# Substitutions in a minibinder against an RES domain-containing protein from Alphaproteobacteria

Target sequence: MIEGPRDHTLIDALEGLATQAYEGRLWRVTRDGRDPTLFFAGGNRWDDGTFEVLYTSMSREGALAEMHYHVARGQPIAPSKIKYRLHELQVKIDGVLDLTDMSFLAGLGIDPATYGKLPYLKREGEYEACQKIGEAAHFLGSEDEADPSALLVPNARHDGSNMVIFGDYVSFEAVDHVKDHGVIDWTKI

Starting binder sequence: SLEAARAARAAEYSHLSYEDQRLMDEADELFIELVELYGEARQLLKQAKALPEGSEEQRRVMAELAVVQAQVAERREQLKQVRKEYKRRYRAQ

Predicted structure:
């Protein structure tokens, strides 16, 4: 018997969900000079650092809101030497796991009252449940359309959703850079 | 790093049976190899797209990509079998 670190209930819940395809636009903000299509294992909200992901938003406004919060921590942006760019991507993903239902996420250990709202110093505690969900979904994933290759999750800073793409399971041509919208002027957001 | 995070996670398996640890070690080795192969494949595809269509150099890069894609397919199948065995053992408890 394998007694892995993954919770029985979590695995069963995720396997009970159907996947869906998505072909369309996604939006991503990056530091100036970075490849907006590059997958990273950064240990952010939905990845525990053990696999590579690409964080995107389903909308331009959602991508801007997410990065605005991180840059400013909710305060007006002072002049900065670090520049960010808004990118428009075209994707084709076969196995999107829809995790946008907060009642479902609450059943998996996410606190709806604090999602995306905890102070910066407490974010690691907030991320634990999300990261466990992301790791479990990645473990279940594959290139088969019935298995997860991306997560659709609530945006923490905007009324909308984000797409977290698993680099290992999407086709090599699944993500295409369509347009660089230039350096973001945070004073006009 | 990815490797450091995977090594730390492998320590979480140390209390499992020998067979369970072997299975998890195999999955981790396959996954690390896949991550490297995916990166190589994407890089080769970018190179091929930047070359004149039908050029000798483009054909050479595309042949190299095909080799990497075959390696990916092989490791994906192996990892798929490891994950199937994990699910089977998990369901049998």
């Amino acid at each position: 018997m394998i007694e892995g670190p993954r919770d029985h209930t979590l695995i069963d819940a995720l396997e009970g969900l159907a996947t869906q395809a998505y072909e369309g636009r996604l939006w991503r903000v990056t530091r100036d000079g970075r490849d907006p299509t590059l997958f990273f294992a950064g240990g952010n909200r939905w990845d525990d650092g053990t696999f590579e992901v690409l964080y995107t938003s389903m909308s331009r406004e959602g991508a801007l809101a997410e990065m605005h919060y991180h840059v400013a921590r909710g305060q007006p942006i002072a002049p900065s030497k670090i520049k960010y760019r808004l990118h428009e991507l075209q994707v084709k993903i076969d196995g999107v796991l829809d995790l946008t239902d907060m009642s479902f996420l609450a059943g998996l250990g996410i606190d709806p009252a604090t999602y995306g709202k905890l102070p910066y110093l407490k974010r690691e505690g907030e991320y634990e449940a999300c990261q466990k969900i992301g790791e479990a979904a990645h473990f279940l994933g594959s290139e088969d359309e019935a298995d997860p290759s991306a997560l659709l999750v609530p945006n923490a800073r905007h009324d909308g959703s984000n797409m977290v793409i698993f680099g290992d399971y999407v086709s090599f041509e699944a993500v295409d850079h369509v347009k660089d919208h230039g350096v973001i002027d945070w004073t006009k957001i | 790093s990815l490797e450091a995070a995977r090594a730390a996670r492998a320590a979480e398996y140390s209390h499992l049976s020998y067979e369970d640890q072997r299975l998890m070690d195999e999955a981790d080795e396959l996954f690390i190899e896949l991550v490297e192969l995916y990166g190589e494949a994407r890089q080769l595809l970018k190179q091929a797209k930047a070359l004149p269509e039908g050029s000798e150099e483009q054909r050479r890069v595309m042949a190299e990509l095909a080799v990497v894609q075959a390696q990916v397919a092989e490791r994906r199948e192996q990892l798929k079998q490891v994950r199937k065995e994990y699910k089977r053992r998990y369901r049998a408890q």

All structures and the effects of every sequence change were inferred from computational predictions, not measured.

## 1. p.Leu23Trp

Compared with the starting binder, p.Leu23Trp was predicted to reduce affinity. Leu23, in the binder's second helix, had no consistent target contact, and the variant could not be placed reliably. Tryptophan may have been too bulky, but the contacts did not explain the result.

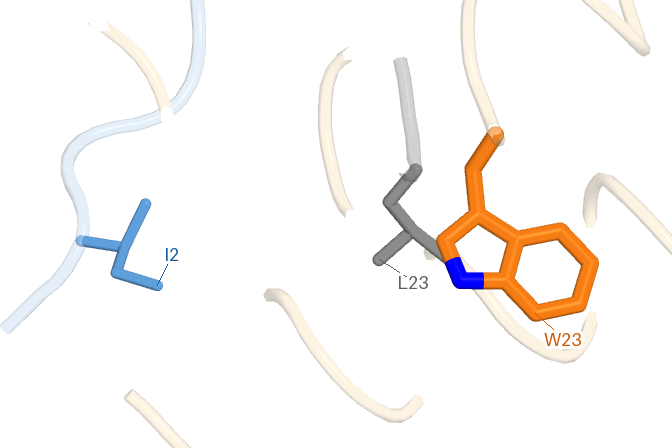
p.Leu23Trp near target Ile2, with the old side chain in gray, the new one in orange and the target in blue. In every panel, a dashed line is a polar contact in that particular model; some don't hold up in repeat predictions, and the text doesn't count them.

## 2. p.Leu2His and p.Arg9Tyr

Predicted engagement of the target waned with p.Leu2His and p.Arg9Tyr. Both original helix 1 residues had rested against target Thr50, and Arg9 had also hydrogen-bonded to it and formed a salt bridge with target Glu135. No dependable binding mode remained. Losing the positive charge was a plausible cause, although the two effects could not be separated.

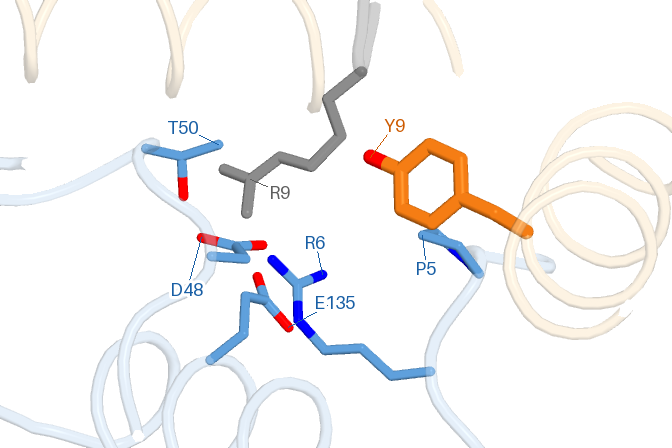
p.Arg9Tyr, overlaid on the earlier pose, with target Arg6, Thr50 and Glu135.

## 3. p.Arg9Leu

The p.Arg9Leu variant was expected to bind less tightly than the current lead, still the starting binder. Its position on the target was uncertain. Leucine can supply neither the hydrogen bond to target Thr50 nor the salt bridge to Glu135, which suggested that hydrophobic contact alone was insufficient here.

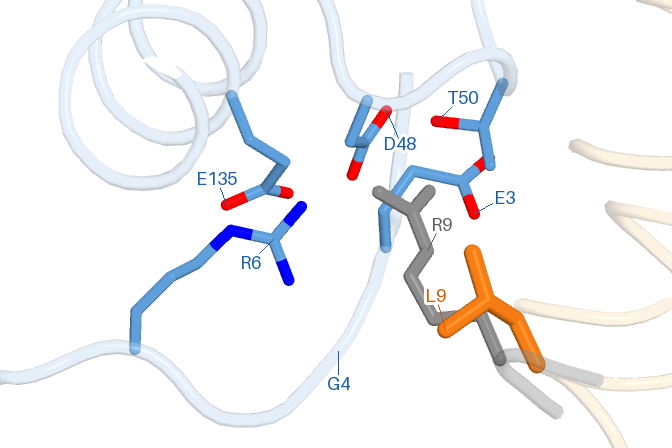
p.Arg9Leu beside target Arg6, Asp48, Thr50 and Glu135.

## 4. p.Glu12Gln and p.Ala41Val

The short version for p.Glu12Gln with p.Ala41Val: likely no change in predicted binding, so neither was kept. Binder position 12, in helix 1, made no lasting contact either way, while valine in helix 2 touched target Phe172 as alanine had.

The binder shifted, gaining contacts such as a salt bridge from its Arg83 to target Asp168, but losing others, including hydrogen bonds to the target backbone at Gly167 and Asp168. These changes may have cancelled out.

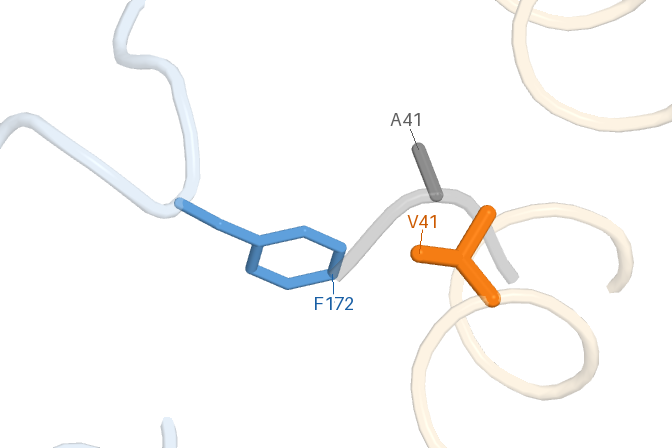
p.Ala41Val next to target Phe172.

## 5. p.Arg42Glu

Relative to the current lead, p.Arg42Glu was predicted to lower affinity. Arg42, in helix 2, had lain against target Phe39 and hydrogen-bonded to the backbone of Gly167. Glutamate cannot donate such a bond and may have been repelled by nearby target Asp35, though the variant's placement was too uncertain to tell.

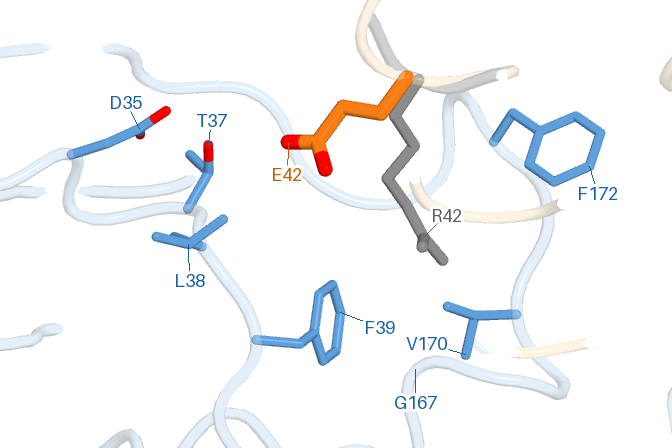
p.Arg42Glu, overlaid on the earlier pose, with target Asp35, Phe39 and Gly167.

## 6. p.Phe31Tyr

Modelled engagement intensified greatly with p.Phe31Tyr, and this variant became the current lead. Phe31, in helix 2, had nestled against target Phe51, His138 and Asp168. Tyrosine kept the Phe51 and Asp168 contacts and added a hydrogen bond to the backbone of target Glu52. Its hydroxyl probably anchored a ring that already fitted the site.

Elsewhere, binder Arg83 gained a salt bridge to target Asp168, and binder Tyr86 a hydrogen bond to target Arg6. Binder Arg42, Lys80 and Tyr90 each lost a polar contact.

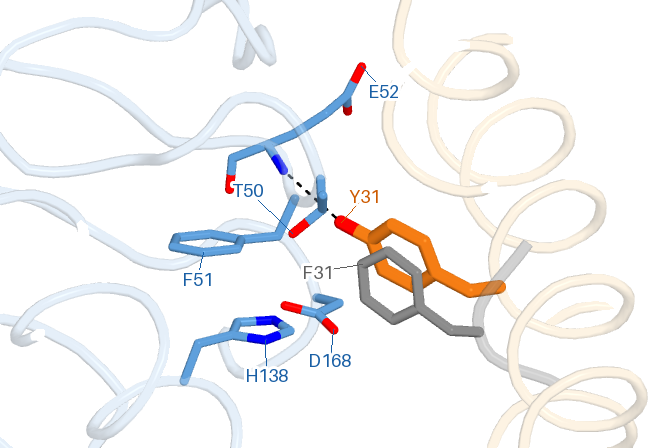
p.Phe31Tyr among target Phe51, Glu52, His138 and Asp168.

## 7. p.Val35Arg

The p.Val35Arg variant was expected to bind far less tightly than the current lead. Val35, one helical turn from Tyr31, had sat against target Glu52. Arginine might in principle pair with that glutamate, yet no convincing complex emerged. The long side chain may not have fitted where compact valine did.

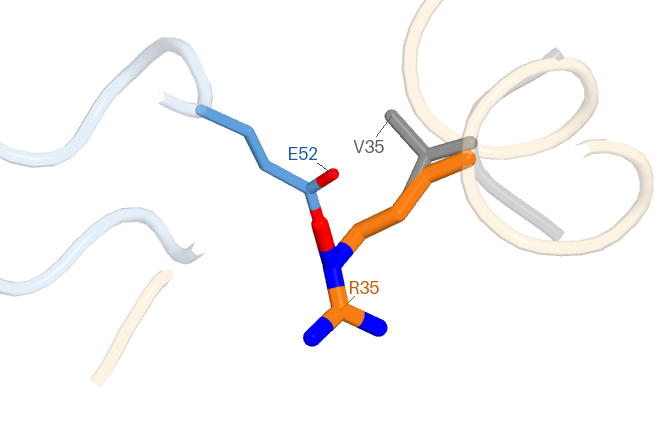
p.Val35Arg beside target Glu52.

## 8. p.Tyr38Leu

The short version for p.Tyr38Leu: much better predicted binding, and the substitution was carried forward. Tyr38, in helix 2, had contacted target Asp168 and Phe172, whereas leucine touched only Asp168.

Around it, binder Arg42 regained its hydrogen bond to the backbone of target Gly167, and binder Leu45 and Leu65 met target Glu173 and Phe172, respectively. The smaller side chain plausibly let its neighbours settle closer to the target.

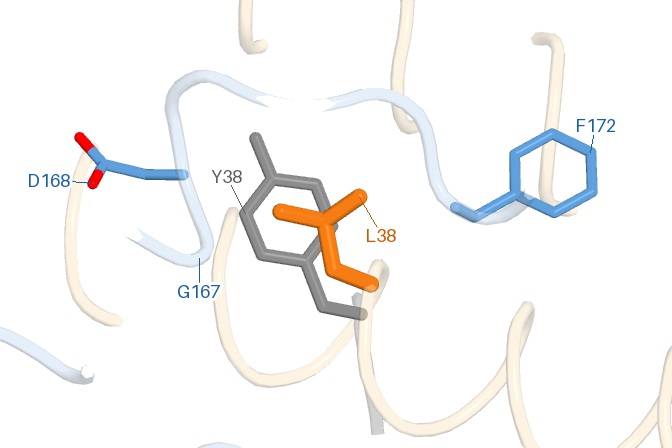
p.Tyr38Leu with target Gly167, Asp168 and Phe172.

## 9. p.Tyr86Gln

Against the current lead, p.Tyr86Gln was predicted to reduce affinity. Tyr86, in helix 3, had leaned on target Arg6 and Phe139 and hydrogen-bonded to the arginine. Glutamine only grazed Phe139, suggesting that a flexible amide could not replace the broad aromatic surface.

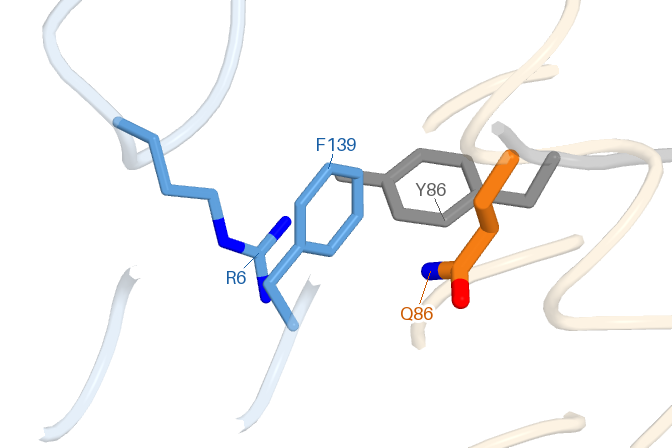
p.Tyr86Gln near target Arg6 and Phe139.

## 10. p.Ser1Asn

Computed engagement persisted essentially unchanged with p.Ser1Asn, which was not retained. Serine at the binder's N-terminus had just brushed target Gly49, and asparagine found no regular partner, as might be expected at a loose chain end. A new contact between binder Gln93 and target Met1 brought no evident benefit.

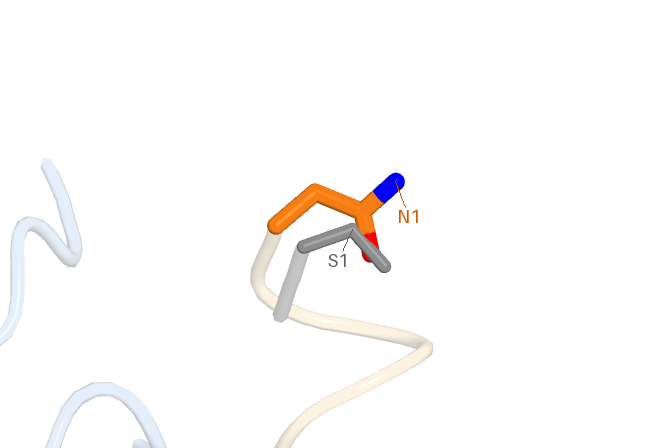
p.Ser1Asn, with no target residue close enough to be drawn.

## 11. p.Arg9His

The p.Arg9His variant was expected to bind more weakly than the current lead. Histidine still touched target Thr50 but lost the hydrogen bond to it and the salt bridge to Glu135, and binder Ala5 slipped off target Gly49. Being shorter and mostly neutral, histidine removed the like-charge approach to target Arg6, but that apparently did not compensate.

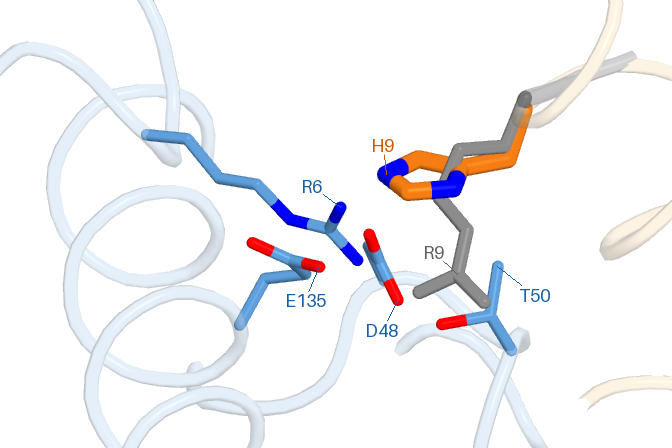
p.Arg9His with target Arg6, Asp48, Thr50 and Glu135.

## 12. p.Arg9Gln

In short, p.Arg9Gln gave worse predicted binding. Glutamine stayed against target Thr50 without hydrogen-bonding to it, and replaced the salt bridge to Glu135 with a hydrogen bond. Together with the tyrosine, leucine and histidine variants, this pointed to a preference for arginine's combination of reach, charge and hydrogen-bond donors.

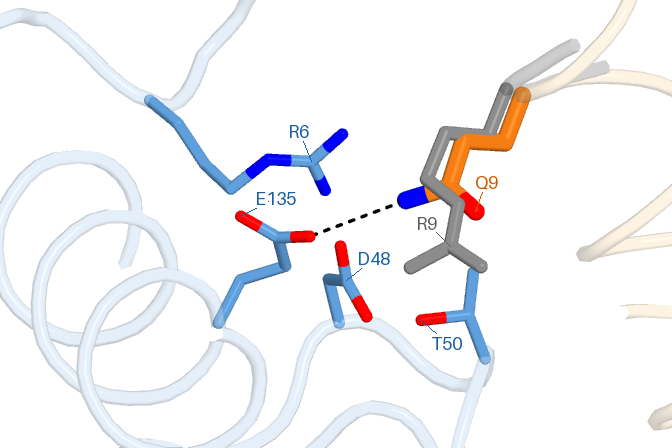
p.Arg9Gln with target Arg6, Asp48, Thr50 and Glu135.

## 13. p.Arg6Pro and p.Tyr90Arg

Together, p.Arg6Pro and p.Tyr90Arg were predicted to reduce affinity sharply from that of the current lead. Binder Arg6, in helix 1, had hydrogen-bonded to the backbone of target Thr50. Binder Tyr90, in helix 3, had lain against target Arg6, His8, Ile11 and Phe139 and bonded to that arginine's backbone.

The variant had no trustworthy placement. Proline could have distorted helix 1, and arginine could have suited the largely nonpolar patch poorly, but neither could be blamed alone.

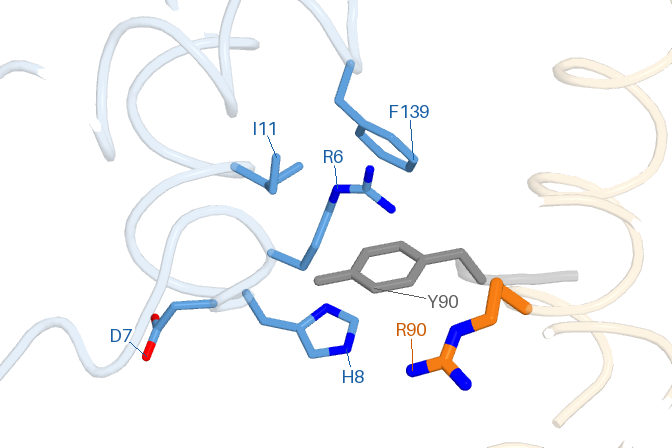
p.Tyr90Arg, overlaid on the earlier pose, with target Arg6, His8, Ile11 and Phe139.

## 14. p.Ala41Phe and p.Leu65Lys

Predicted engagement waned steeply with p.Ala41Phe and p.Leu65Lys. Binder Ala41 and Leu65 had both touched target Phe172, from helices 2 and 3. Phenylalanine kept that contact, but lysine did not. Binder Arg42 and Leu45 also came away from Phe172, and Arg42 lost its hydrogen bond to target Gly167. Crowding by the new ring, a charge replacing a hydrophobic contact, or both could have been responsible.

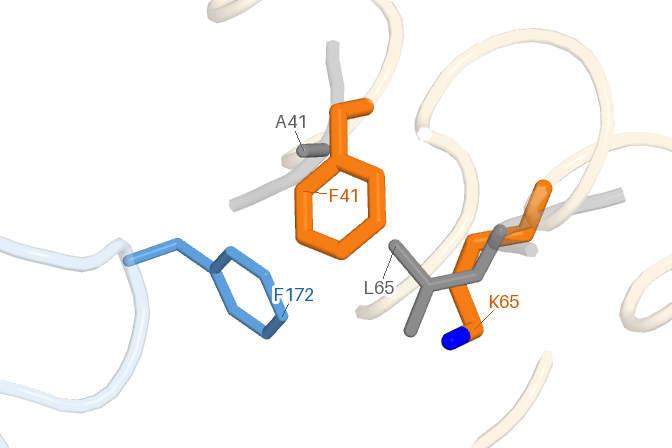
p.Ala41Phe and p.Leu65Lys around target Phe172.

## 15. p.Tyr90Gln

The p.Tyr90Gln variant was expected to bind much less tightly than the current lead. Glutamine maintained none of tyrosine's contacts with target Arg6, His8, Ile11 and Phe139, and nearby binder Lys87 lost its hold on target Leu140 and Gly141. The aromatic ring therefore seemed to secure this end of helix 3.

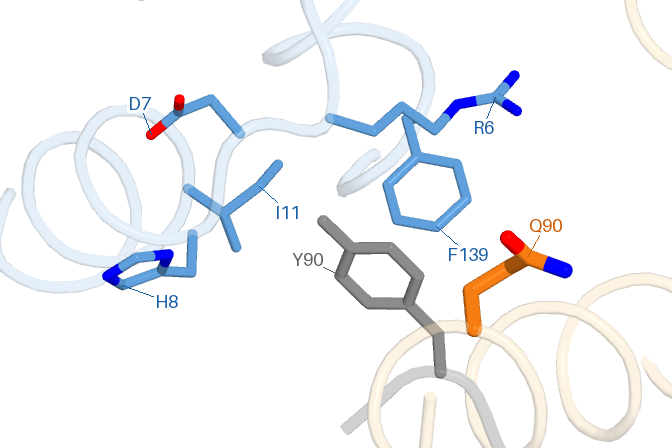
p.Tyr90Gln beside target Arg6, His8, Ile11 and Phe139.

## 16. p.Gln69Ala and p.Arg76Asp

The short version for p.Gln69Ala with p.Arg76Asp: better predicted binding, and both helix 3 substitutions joined the current lead. Alanine preserved glutamine's contact with target Phe172. Aspartate gave up arginine's salt bridge to target Glu143 and its hydrogen bonds to the backbone of Asp168 and Val170, leaving a like charge near Glu143.

These contacts did not explain the gain. Small, helix-favoring alanine may have fitted better beside target Phe172, but neither substitution was tried alone.

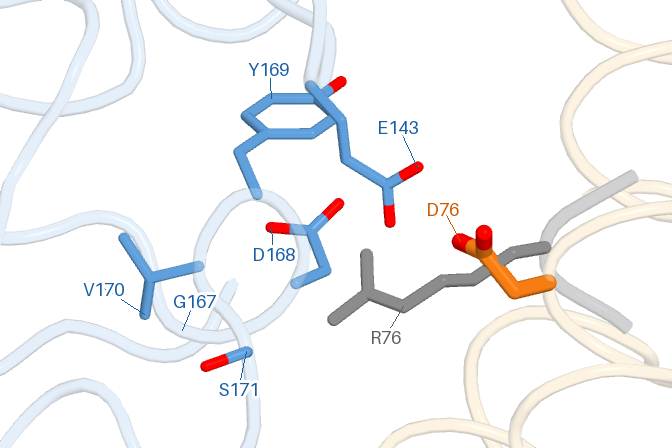
p.Arg76Asp near target Glu143, Asp168 and Val170.

## 17. p.Tyr90Pro

Compared with the current lead, p.Tyr90Pro was predicted to reduce affinity severely. Binder Tyr90 had been resting on target His8 and Phe139, and with proline no reliable arrangement was found. Proline removed the aromatic surface and probably disturbed the end of helix 3 as well.

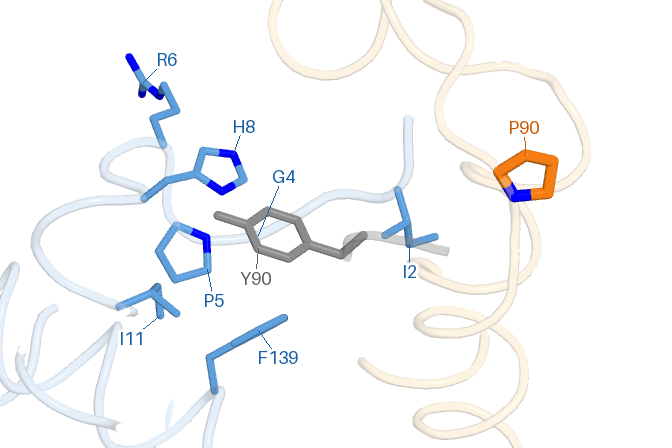
p.Tyr90Pro, overlaid on the earlier pose, with target His8, Ile11 and Phe139.

## The best design and what the target wants

The best design carried p.Phe31Tyr, p.Tyr38Leu, p.Gln69Ala and p.Arg76Asp. Its interface was modelled with confidence, and its predicted binding was far better than that of the starting binder.

Final sequence: SLEAARAARAAEYSHLSYEDQRLMDEADELYIELVELLGEARQLLKQAKALPEGSEEQRRVMAELAVVAAQVAERDEQLKQVRKEYKRRYRAQ

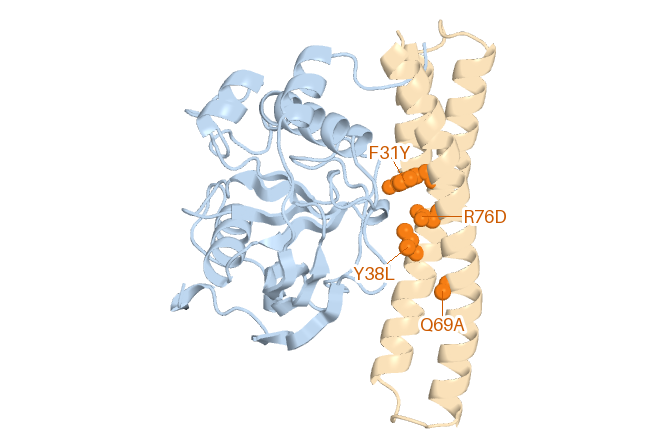
The final complex, with the target in pale blue, the binder in pale orange and the side chains that differ from the start as orange spheres.

The predictions favored arginine at binder position 9, hydrogen-bonded to target Thr50, although its salt bridge to Glu135 was absent from the final model. In helix 2, they favored tyrosine at 31 to reach the backbone of target Glu52, compact valine at 35, leucine over tyrosine at 38, and arginine at 42 for target Phe39 and Gly167. Target Phe172 was best accommodated by small or aliphatic side chains at binder positions 41, 65 and 69, with Ala69 supported only in combination with Asp76. In helix 3, tyrosines were preferred at 86 and 90, against target Phe139.

The predictions argued against replacing those tyrosines or binder Arg9, reversing the charge at 42, introducing tryptophan at 23 or arginine at 35, and combining extra bulk with a new charge beside target Phe172.